The target is a type II toxin-antitoxin system RelE family toxin from Halobacteria.

Target sequence: MTYIIDYNNDAADVYSGIDRNRKDIVVNKLYDIATNEFRQPWEWDYKEVHTRAADGRLRVGDDLRVFMSVDQDAEVLRVSDVGHRENLY

Starting nanobody, numbered sequentially along the chain: EVQLAESGGGLVEPGGSLRLSCAASGRSFSDDIVGWGRQAPGKQRELVATIYLDGRINYVDSVKGRFTISRDNAKNTVYLQMNSLKPEDTAVYYCNALDTESPIALRLSWGQGTQVTVSS

Predicted complex (target, then binder):
Amino acid sequence: MTYIIDYNNDAADVYSGIDRNRKDIVVNKLYDIATNEFRQPWEWDYKEVHTRAADGRLRVGDDLRVFMSVDQDAEVLRVSDVGHRENLY
Amino acid sequence: EVQLAESGGGLVEPGGSLRLSCAASGRSFSDDIVGWGRQAPGKQRELVATIYLDGRINYVDSVKGRFTISRDNAKNTVYLQMNSLKPEDTAVYYCNALDTESPIALRLSWGQGTQVTVSS
């Protein structure tokens, strides 16, 4: 079984601009989610939302949010937005 | 695409030891997050041990102090040293690797597994 974590262009741009420590935290959390087949998402600071073309939001540190959806049939985690808390619209 | 091949499983008595190997081919996985999971009969697969990008290591509570994950990047191989084995460690053990080289698409791969049976 292979899970793909796929960033759209806007999310990839924000992700590319954050510092390495935050990138590592994001990737580590996505690894944990993918290897756990999206079971018990509350253990990763995940909250269901219905915004920014996403089903959920992953909190990373104090001010970074990753908006994502899970397609279990395709085995894909789709990252639709990465945003700082102060830039929420 | 990386291909992962596990080896080193087998039958062992309680209290025994085994060393699992996971050889990667197709590309280097030295910059991947790597780990081991296991699936016992009738149960969901669970993570056992992980080496994260920053080198931090995590173990599931049930194996702490008994199992050690390590990697040898020169051999493109990850290991799981399993000591003080118990019947509840009986499972198929799978290695995994998260390819982080693409900035916009990360690929998680699993091996085909190696059977570990702990029985008296």

Every structure here, and every gain, loss or tie in binding, is a computational estimate rather than a measurement.

Problem: Does I57L+I104N+L106Q cost any predicted binding to the target?

Solution: No, it gains predicted binding. In the binder's CDR3, Leu106 packed against target Ile5 and Val27. Gln106 keeps the backbone hydrogen bond to Ile5 and instead touches and hydrogen-bonds to target Tyr7, which may favor a polar partner. Asn104 keeps its backbone bond to Tyr7 but leaves target Ala12, and CDR2 position 57 makes no steady contact either way. The three share the credit, and this variant becomes the parent sequence.

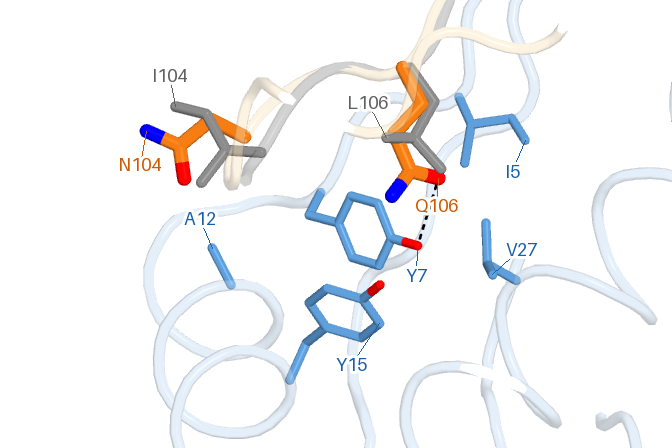
L106Q and I104N near target Ile5, Tyr7 and Val27, with old side chains gray, new ones orange and target residues blue. These views use one predicted model apiece and draw its polar contacts as dashes; only those that persist from model to model count as bonds in the text.

Problem: What does V34L+T100V+S102N do to the modelled strength of the complex?

Solution: It weakens the modelled complex. In CDR3, Val100 keeps threonine's contact with target Val27, reaches Lys23 and forms a backbone hydrogen bond with Tyr15. Binder Leu34 and Asn102 make no steady contact. Binder Glu101 gains salt bridges, but the framework loses its hold on target Arg39 and a contact with Thr35, possibly outweighing those gains.

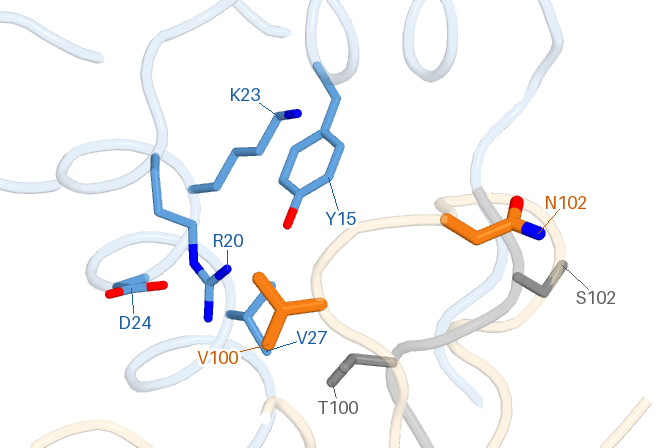
T100V and S102N beside target Tyr15, Arg20, Lys23 and Val27.

Problem: Does L98F+N104I+Q106Y compromise predicted binding relative to the parent sequence?

Solution: Yes, predicted binding suffers. Binder Phe98 keeps target Tyr31 and trades Ile5 for Val27 and Leu30. Binder Ile104 and Tyr106 make side-chain contacts but lose the backbone hydrogen bonds to target Tyr7 and Ile5. Those bonds pair CDR3 with a target strand, so losing them is a plausible cause.

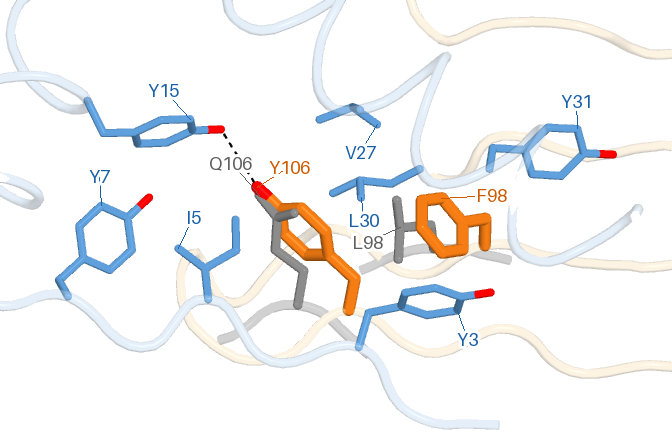
Q106Y and L98F among target Ile5, Tyr15, Val27, Leu30 and Tyr31.

Problem: Suppose I33V+N96F+L108F were present. Would the nanobody be predicted to bind more poorly?

Solution: Yes, a poorer binder is predicted. In CDR1, the shorter Val33 keeps target Tyr31 but loses Val27 and Asn28. In CDR3, Phe96 cannot make asparagine's hydrogen bond to Tyr31, and Phe108 loses both target Ala34 and the backbone bond to Tyr3. Two new rings may crowd this patch.

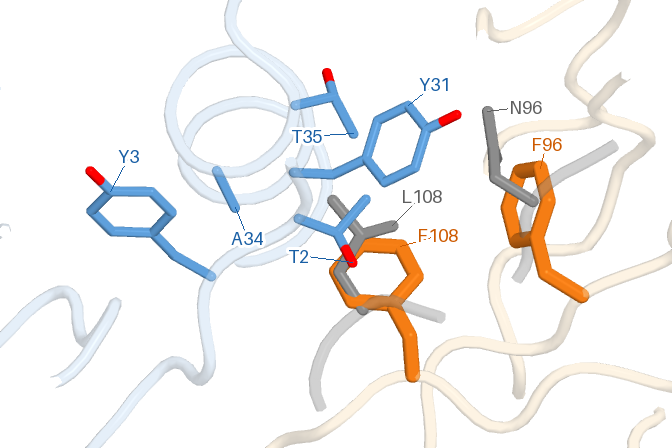
L108F and N96F around target Tyr3, Tyr31, Ala34 and Thr35.

Problem: If Y52F+R56Y+R107L were the only difference from the parent sequence, would predicted binding remain the same?

Solution: No, it is predicted to decrease. In CDR2, Phe52 lacks the hydroxyl that bonded to target Asp32, though it packs against Asn28 and Tyr31. Binder Tyr56 loses a faint contact with Asn28, while Leu107 touches target Thr2 and Ile4 as arginine did. The missing hydroxyl may contribute, but is not tested alone.

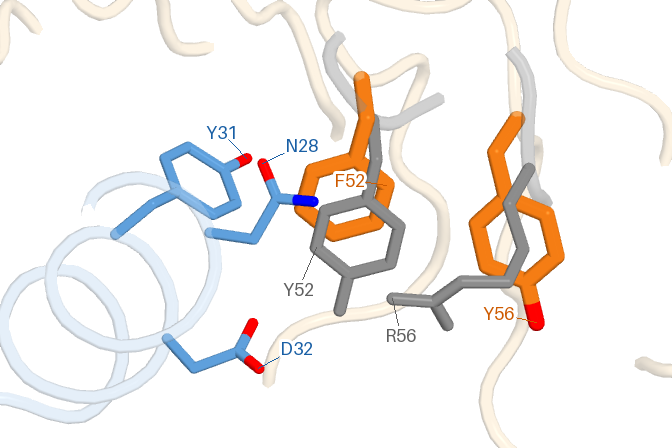
Y52F and R56Y near target Asn28, Tyr31 and Asp32.

Problem: Is the I33P+R56P+Q106A variant expected to keep, gain or lose binding?

Solution: It is expected to lose a great deal, and no reliable binding arrangement emerges. Binder Ile33 had covered target Val27, Asn28 and Tyr31, and alanine at 106 cannot supply glutamine's hydrogen bond to target Tyr7. Prolines, which restrict the backbone, may also distort CDR1 and CDR2.

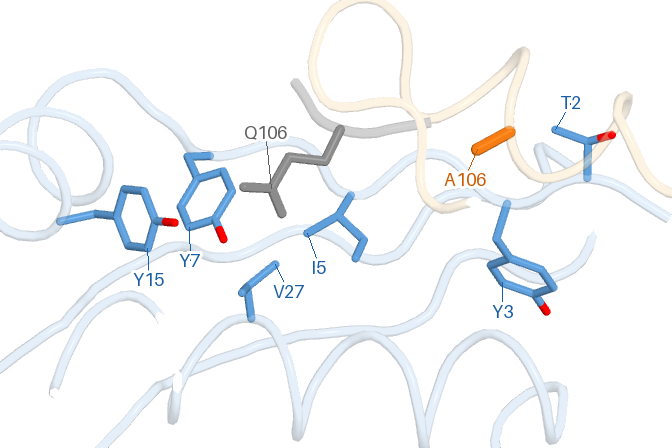
Q106A laid onto the parent's pose, near target Ile5, Tyr7 and Tyr15.

Problem: Does D54Y+T100I carry a cost in predicted binding?

Solution: Yes, the predicted cost is large, and the variant cannot be placed with confidence. In the parent sequence, CDR2 Asp54 only grazes target Asp24, and CDR3 Thr100 rests on target Val27. Both replacements are bulkier and more hydrophobic, but those modest contacts do not explain so large a drop.

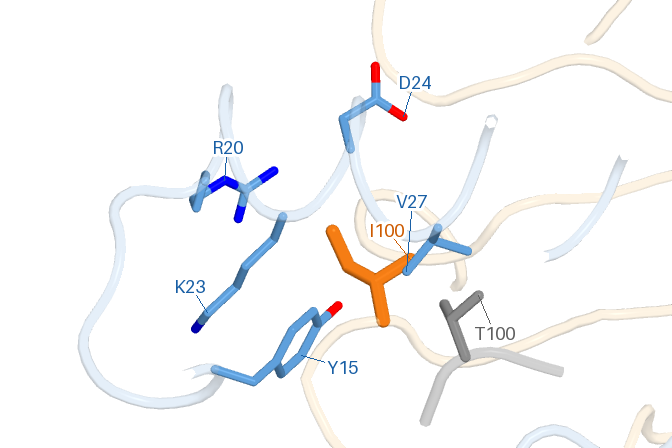
T100I beside target Arg20, Lys23, Asp24 and Val27.

Problem: How does D54Y+L98P+Q106L affect the computed strength of the complex?

Solution: The computed complex is weaker and takes a different pose. Binder Tyr54 now lies against target Arg39, and Pro98 keeps Tyr31 but loses Ile5. Binder Leu106 packs against target Ile5, Tyr31 and Ala34 without either of glutamine's hydrogen bonds, suggesting that CDR3 has slipped from its strand pairing.

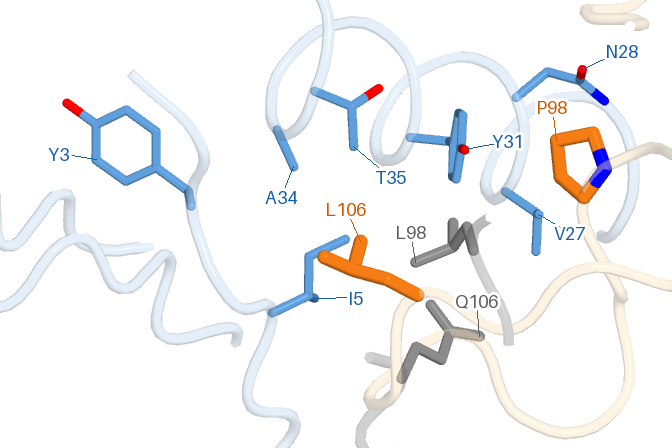
Q106L and L98P with target Ile5, Tyr31 and Ala34.

Problem: Is I33M+T50V+R56Q predicted to compromise binding relative to the parent sequence?

Solution: Yes, the prediction is less favorable. Binder Met33 touches the same target residues as isoleucine, CDR2 Val50 still meets target Tyr31, and Gln56 gives up only a marginal contact. These similarities explain little, although binder Arg45 loses its backbone bond to target Arg39 and binder Leu98 leaves target Ile5.

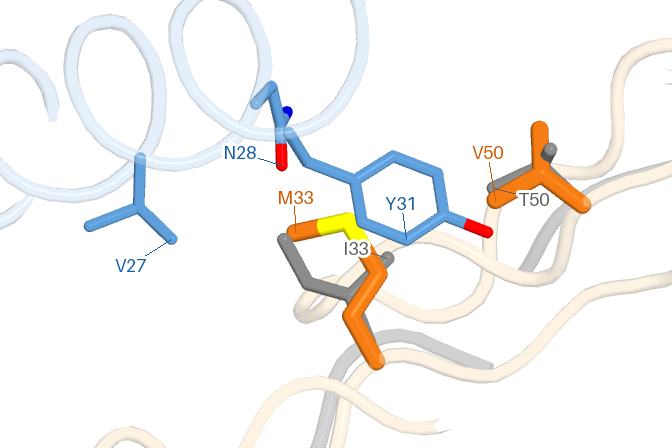
I33M and T50V beside target Val27, Asn28 and Tyr31.

Problem: Suppose the binder carried N104I+Q106G. Would it be a poorer binder in the model?

Solution: Yes, far poorer in the model, with no dependable pose. Both positions had made backbone bonds to the target strand, at Tyr7 and Ile5. Glycine removes the side chain that met Tyr7 and adds flexibility. Since the starting nanobody docks with Ile104, glycine is the likelier cause.

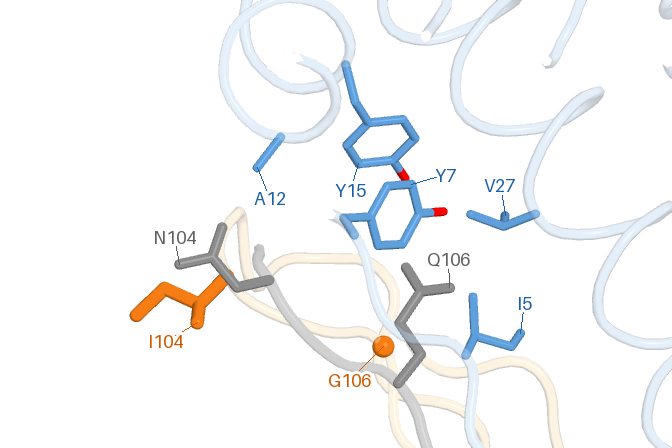
Q106G and N104I near target Ile5, Tyr7 and Ala12.

Problem: With Y52R+L98Y+L108R as the only difference, would predicted binding stay the same?

Solution: No, predicted binding falls sharply, and the placement becomes uncertain. Binder Leu108 had nestled against target Tyr31, Ala34 and Thr35, a largely nonpolar patch that probably accommodates a charge poorly. The variant also replaces the binder's tyrosine beside target Asp32 and brings a hydroxyl to position 98, near target Ile5, so the cause may be shared.

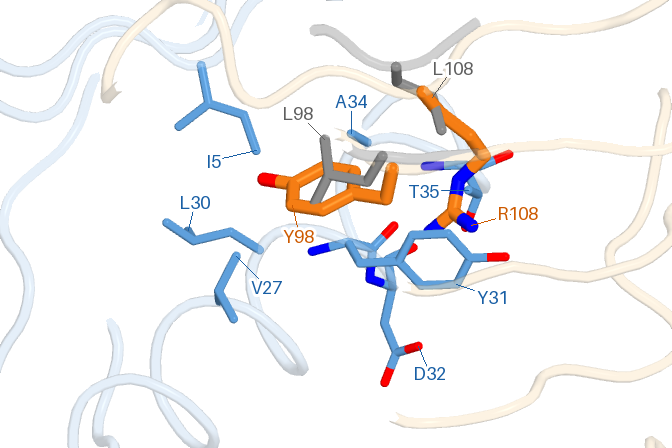
L108R and L98Y laid onto the parent's pose, near target Ile5, Tyr31, Ala34 and Thr35.

Problem: Should we expect the I33G+A105I+Q106L variant to keep, gain or lose binding?

Solution: A loss is expected. Binder Gly33 scarcely reaches target Tyr31 and abandons Val27 and Asn28. Binder Leu106 keeps the backbone bond to target Ile5 and packs against Ile5, Tyr7 and Val27, but cannot hydrogen-bond through its side chain. Ile105, like alanine, only brushes the target strand. Reduced packing on the helix and the missing polar bond may both matter.

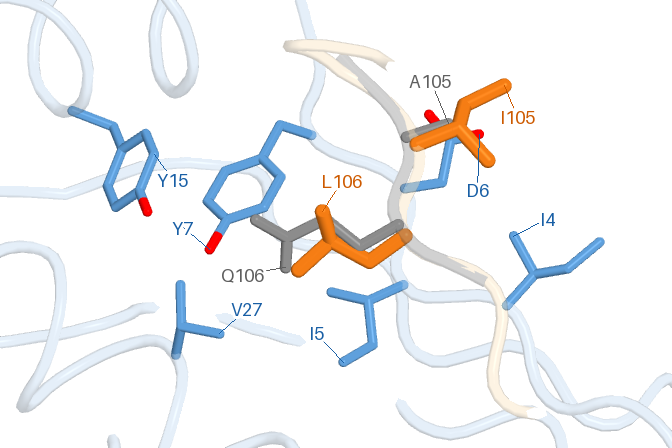
Q106L and A105I along target Ile4, Ile5, Asp6 and Tyr7.

Problem: Does L53I+A105I cost anything in predicted binding?

Solution: No, predicted binding improves. In CDR2, Ile53 keeps leucine's contact with target Asp24 and adds Val27 and a backbone hydrogen bond to Asn28. In CDR3, Ile105 packs against target Ile4 and Asp6, which alanine merely grazed. Isoleucine favors strand conformations, which may help here. Binder Arg45 also regains a salt bridge to target Glu37. Both substitutions enter the parent sequence.

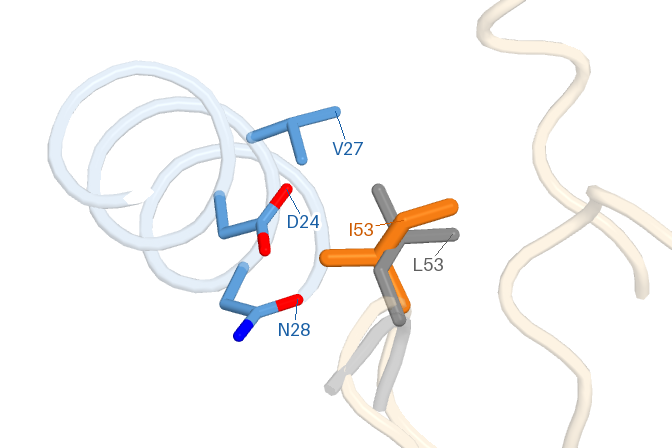
L53I beside target Asp24, Val27 and Asn28.

Problem: What does N96T+I105M+L108F do to the predicted strength of the complex?

Solution: The predicted complex is much weaker, with no trustworthy pose. Binder Asn96 had hydrogen-bonded to target Tyr31, Ile105 had packed on the target strand, and Leu108 had joined that strand to the helix. Phe108 again accompanies a loss, but again alongside a substitution at 96, so their effects cannot be separated.

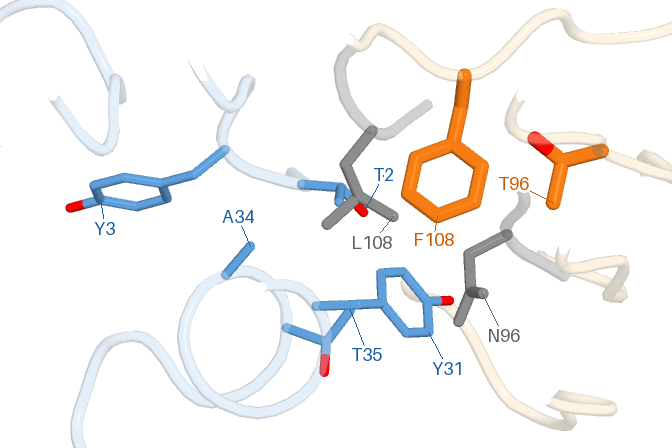
L108F and N96T around target Tyr3, Tyr31, Ala34 and Thr35.

Problem: Does Y52F+T100S+L108M compromise modelled binding relative to the parent sequence?

Solution: Yes, modelled binding declines and the pose shifts. Binder Phe52 keeps its packing but loses the hydrogen bond to target Asp32. Binder Met108 retains only target Tyr31, giving up Ala34, Thr35 and the backbone bond to Tyr3. Ser100 gains hydrogen bonds to target Tyr15, Arg20 and Asp24, apparently without making up the difference.

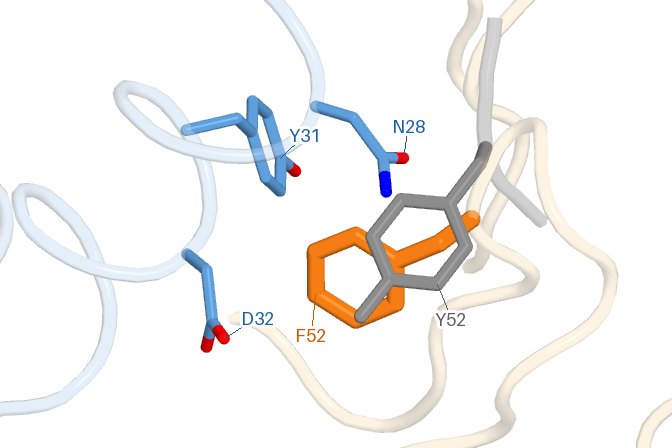
Y52F beside target Asn28, Tyr31 and Asp32.

Problem: Suppose V34L+R56S+L98F were present. Would a poorer binder be predicted?

Solution: No, a better one is predicted. Binder Phe98 keeps target Ile5 and Tyr31 and adds Val27 and Leu30, plausibly filling the hydrophobic space between strand and helix. Unlike the earlier Phe98 variant, this one retains Asn104 and Gln106. Binder Leu34 barely meets the target and Ser56 has no steady contact, while framework Trp110 gains a backbone bond to target Met1. No substitution is isolated, and all three join the parent sequence.

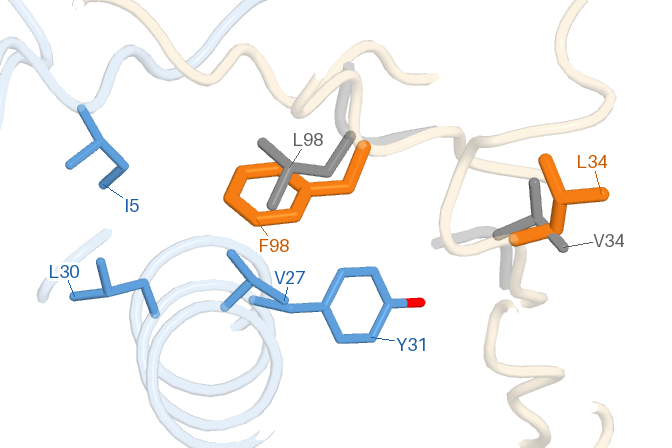
L98F and V34L near target Ile5, Val27, Leu30 and Tyr31.

Problem: If T100V+E101S+N104T were the only difference, would computed binding remain the same?

Solution: Yes, computed binding is about the same. Binder Val100 touches target Val27 as threonine did, and position 101 has no steady contact either way. Thr104 loses asparagine's extra hydrogen bond but keeps the backbone pairing with target Tyr7, which may matter more. The parent sequence is retained.

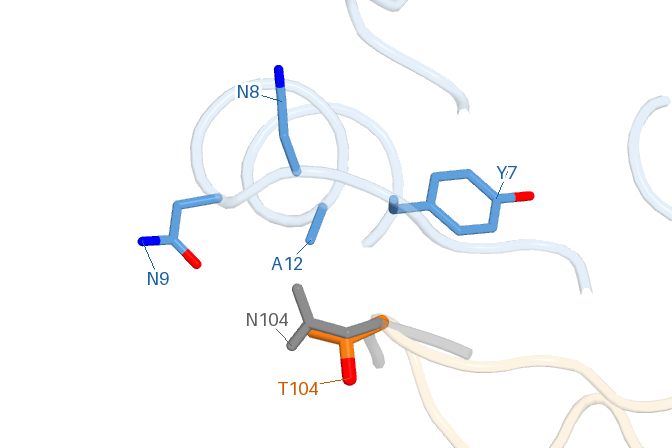
N104T near target Tyr7, Asn8, Asn9 and Ala12.

Problem: Is the S28T+D31N variant expected to keep, gain or lose binding?

Solution: It is likely to keep its predicted binding. Neither CDR1 position touches the target steadily before or after, so an added methyl group and a removed charge probably matter little. The parent sequence stays unchanged.

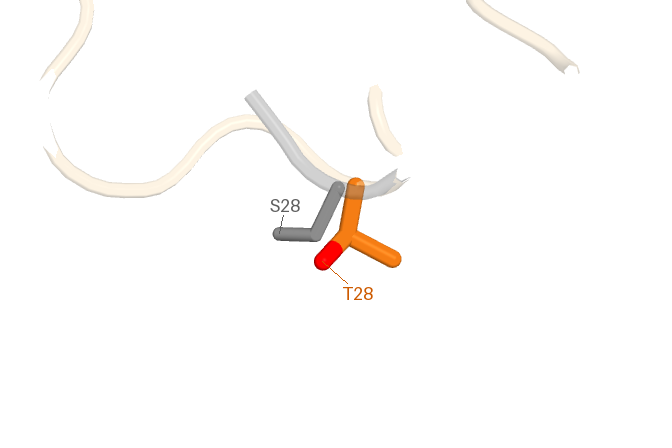
S28T, with no target residue close enough to be drawn.

The best design carries V34L+L53I+R56S+I57L+L98F+I104N+A105I+L106Q. It is predicted to bind far better than the starting nanobody, with a confidently modelled interface.

Final sequence: EVQLAESGGGLVEPGGSLRLSCAASGRSFSDDILGWGRQAPGKQRELVATIYIDGSLNYVDSVKGRFTISRDNAKNTVYLQMNSLKPEDTAVYYCNAFDTESPNIQRLSWGQGTQVTVSS

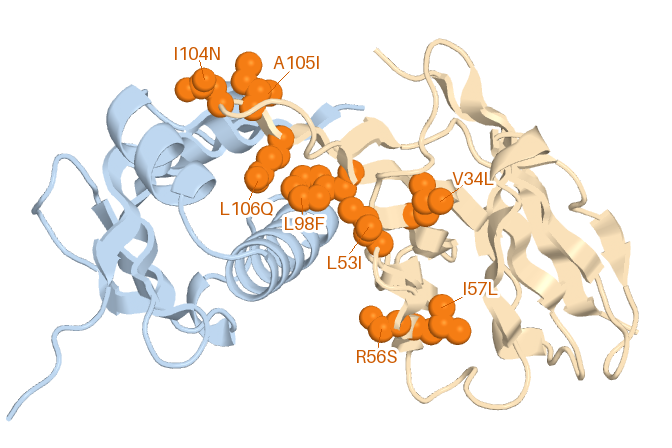
The final complex, with the target pale blue, the binder pale orange and side chains that differ from the start as orange spheres.

The predictions favor a binder that pairs with the target's first strand while covering the neighboring helix. Binder positions 104, 106, 108 and 110 make backbone hydrogen bonds to target Tyr7, Ile5, Tyr3 and Met1. Position 106 does best with glutamine, which finally hydrogen-bonds to both Tyr7 and Tyr15. Position 104 accepts asparagine or threonine, and isoleucine appears to suit 105.

On the helix, target Tyr31 is the hub. The predictions favor hydrophobic Ile33, Phe98 and Leu108 around it, with Asn96 as its polar partner and Leu47 and Thr50 alongside. Tyrosine is preferred at binder position 52, although its bond to target Asp32 is absent from the final model. Framework Gln44 and Arg45 hold target Arg39 and Glu37.

Judging from combined substitutions, the predictions argue against proline at 33, 56 or 98, glycine or alanine at 106, tyrosine at 54, and replacing Ile33, Asn96 or Leu108. Above all, they disfavor new side-chain contacts that come at the expense of the strand pairing.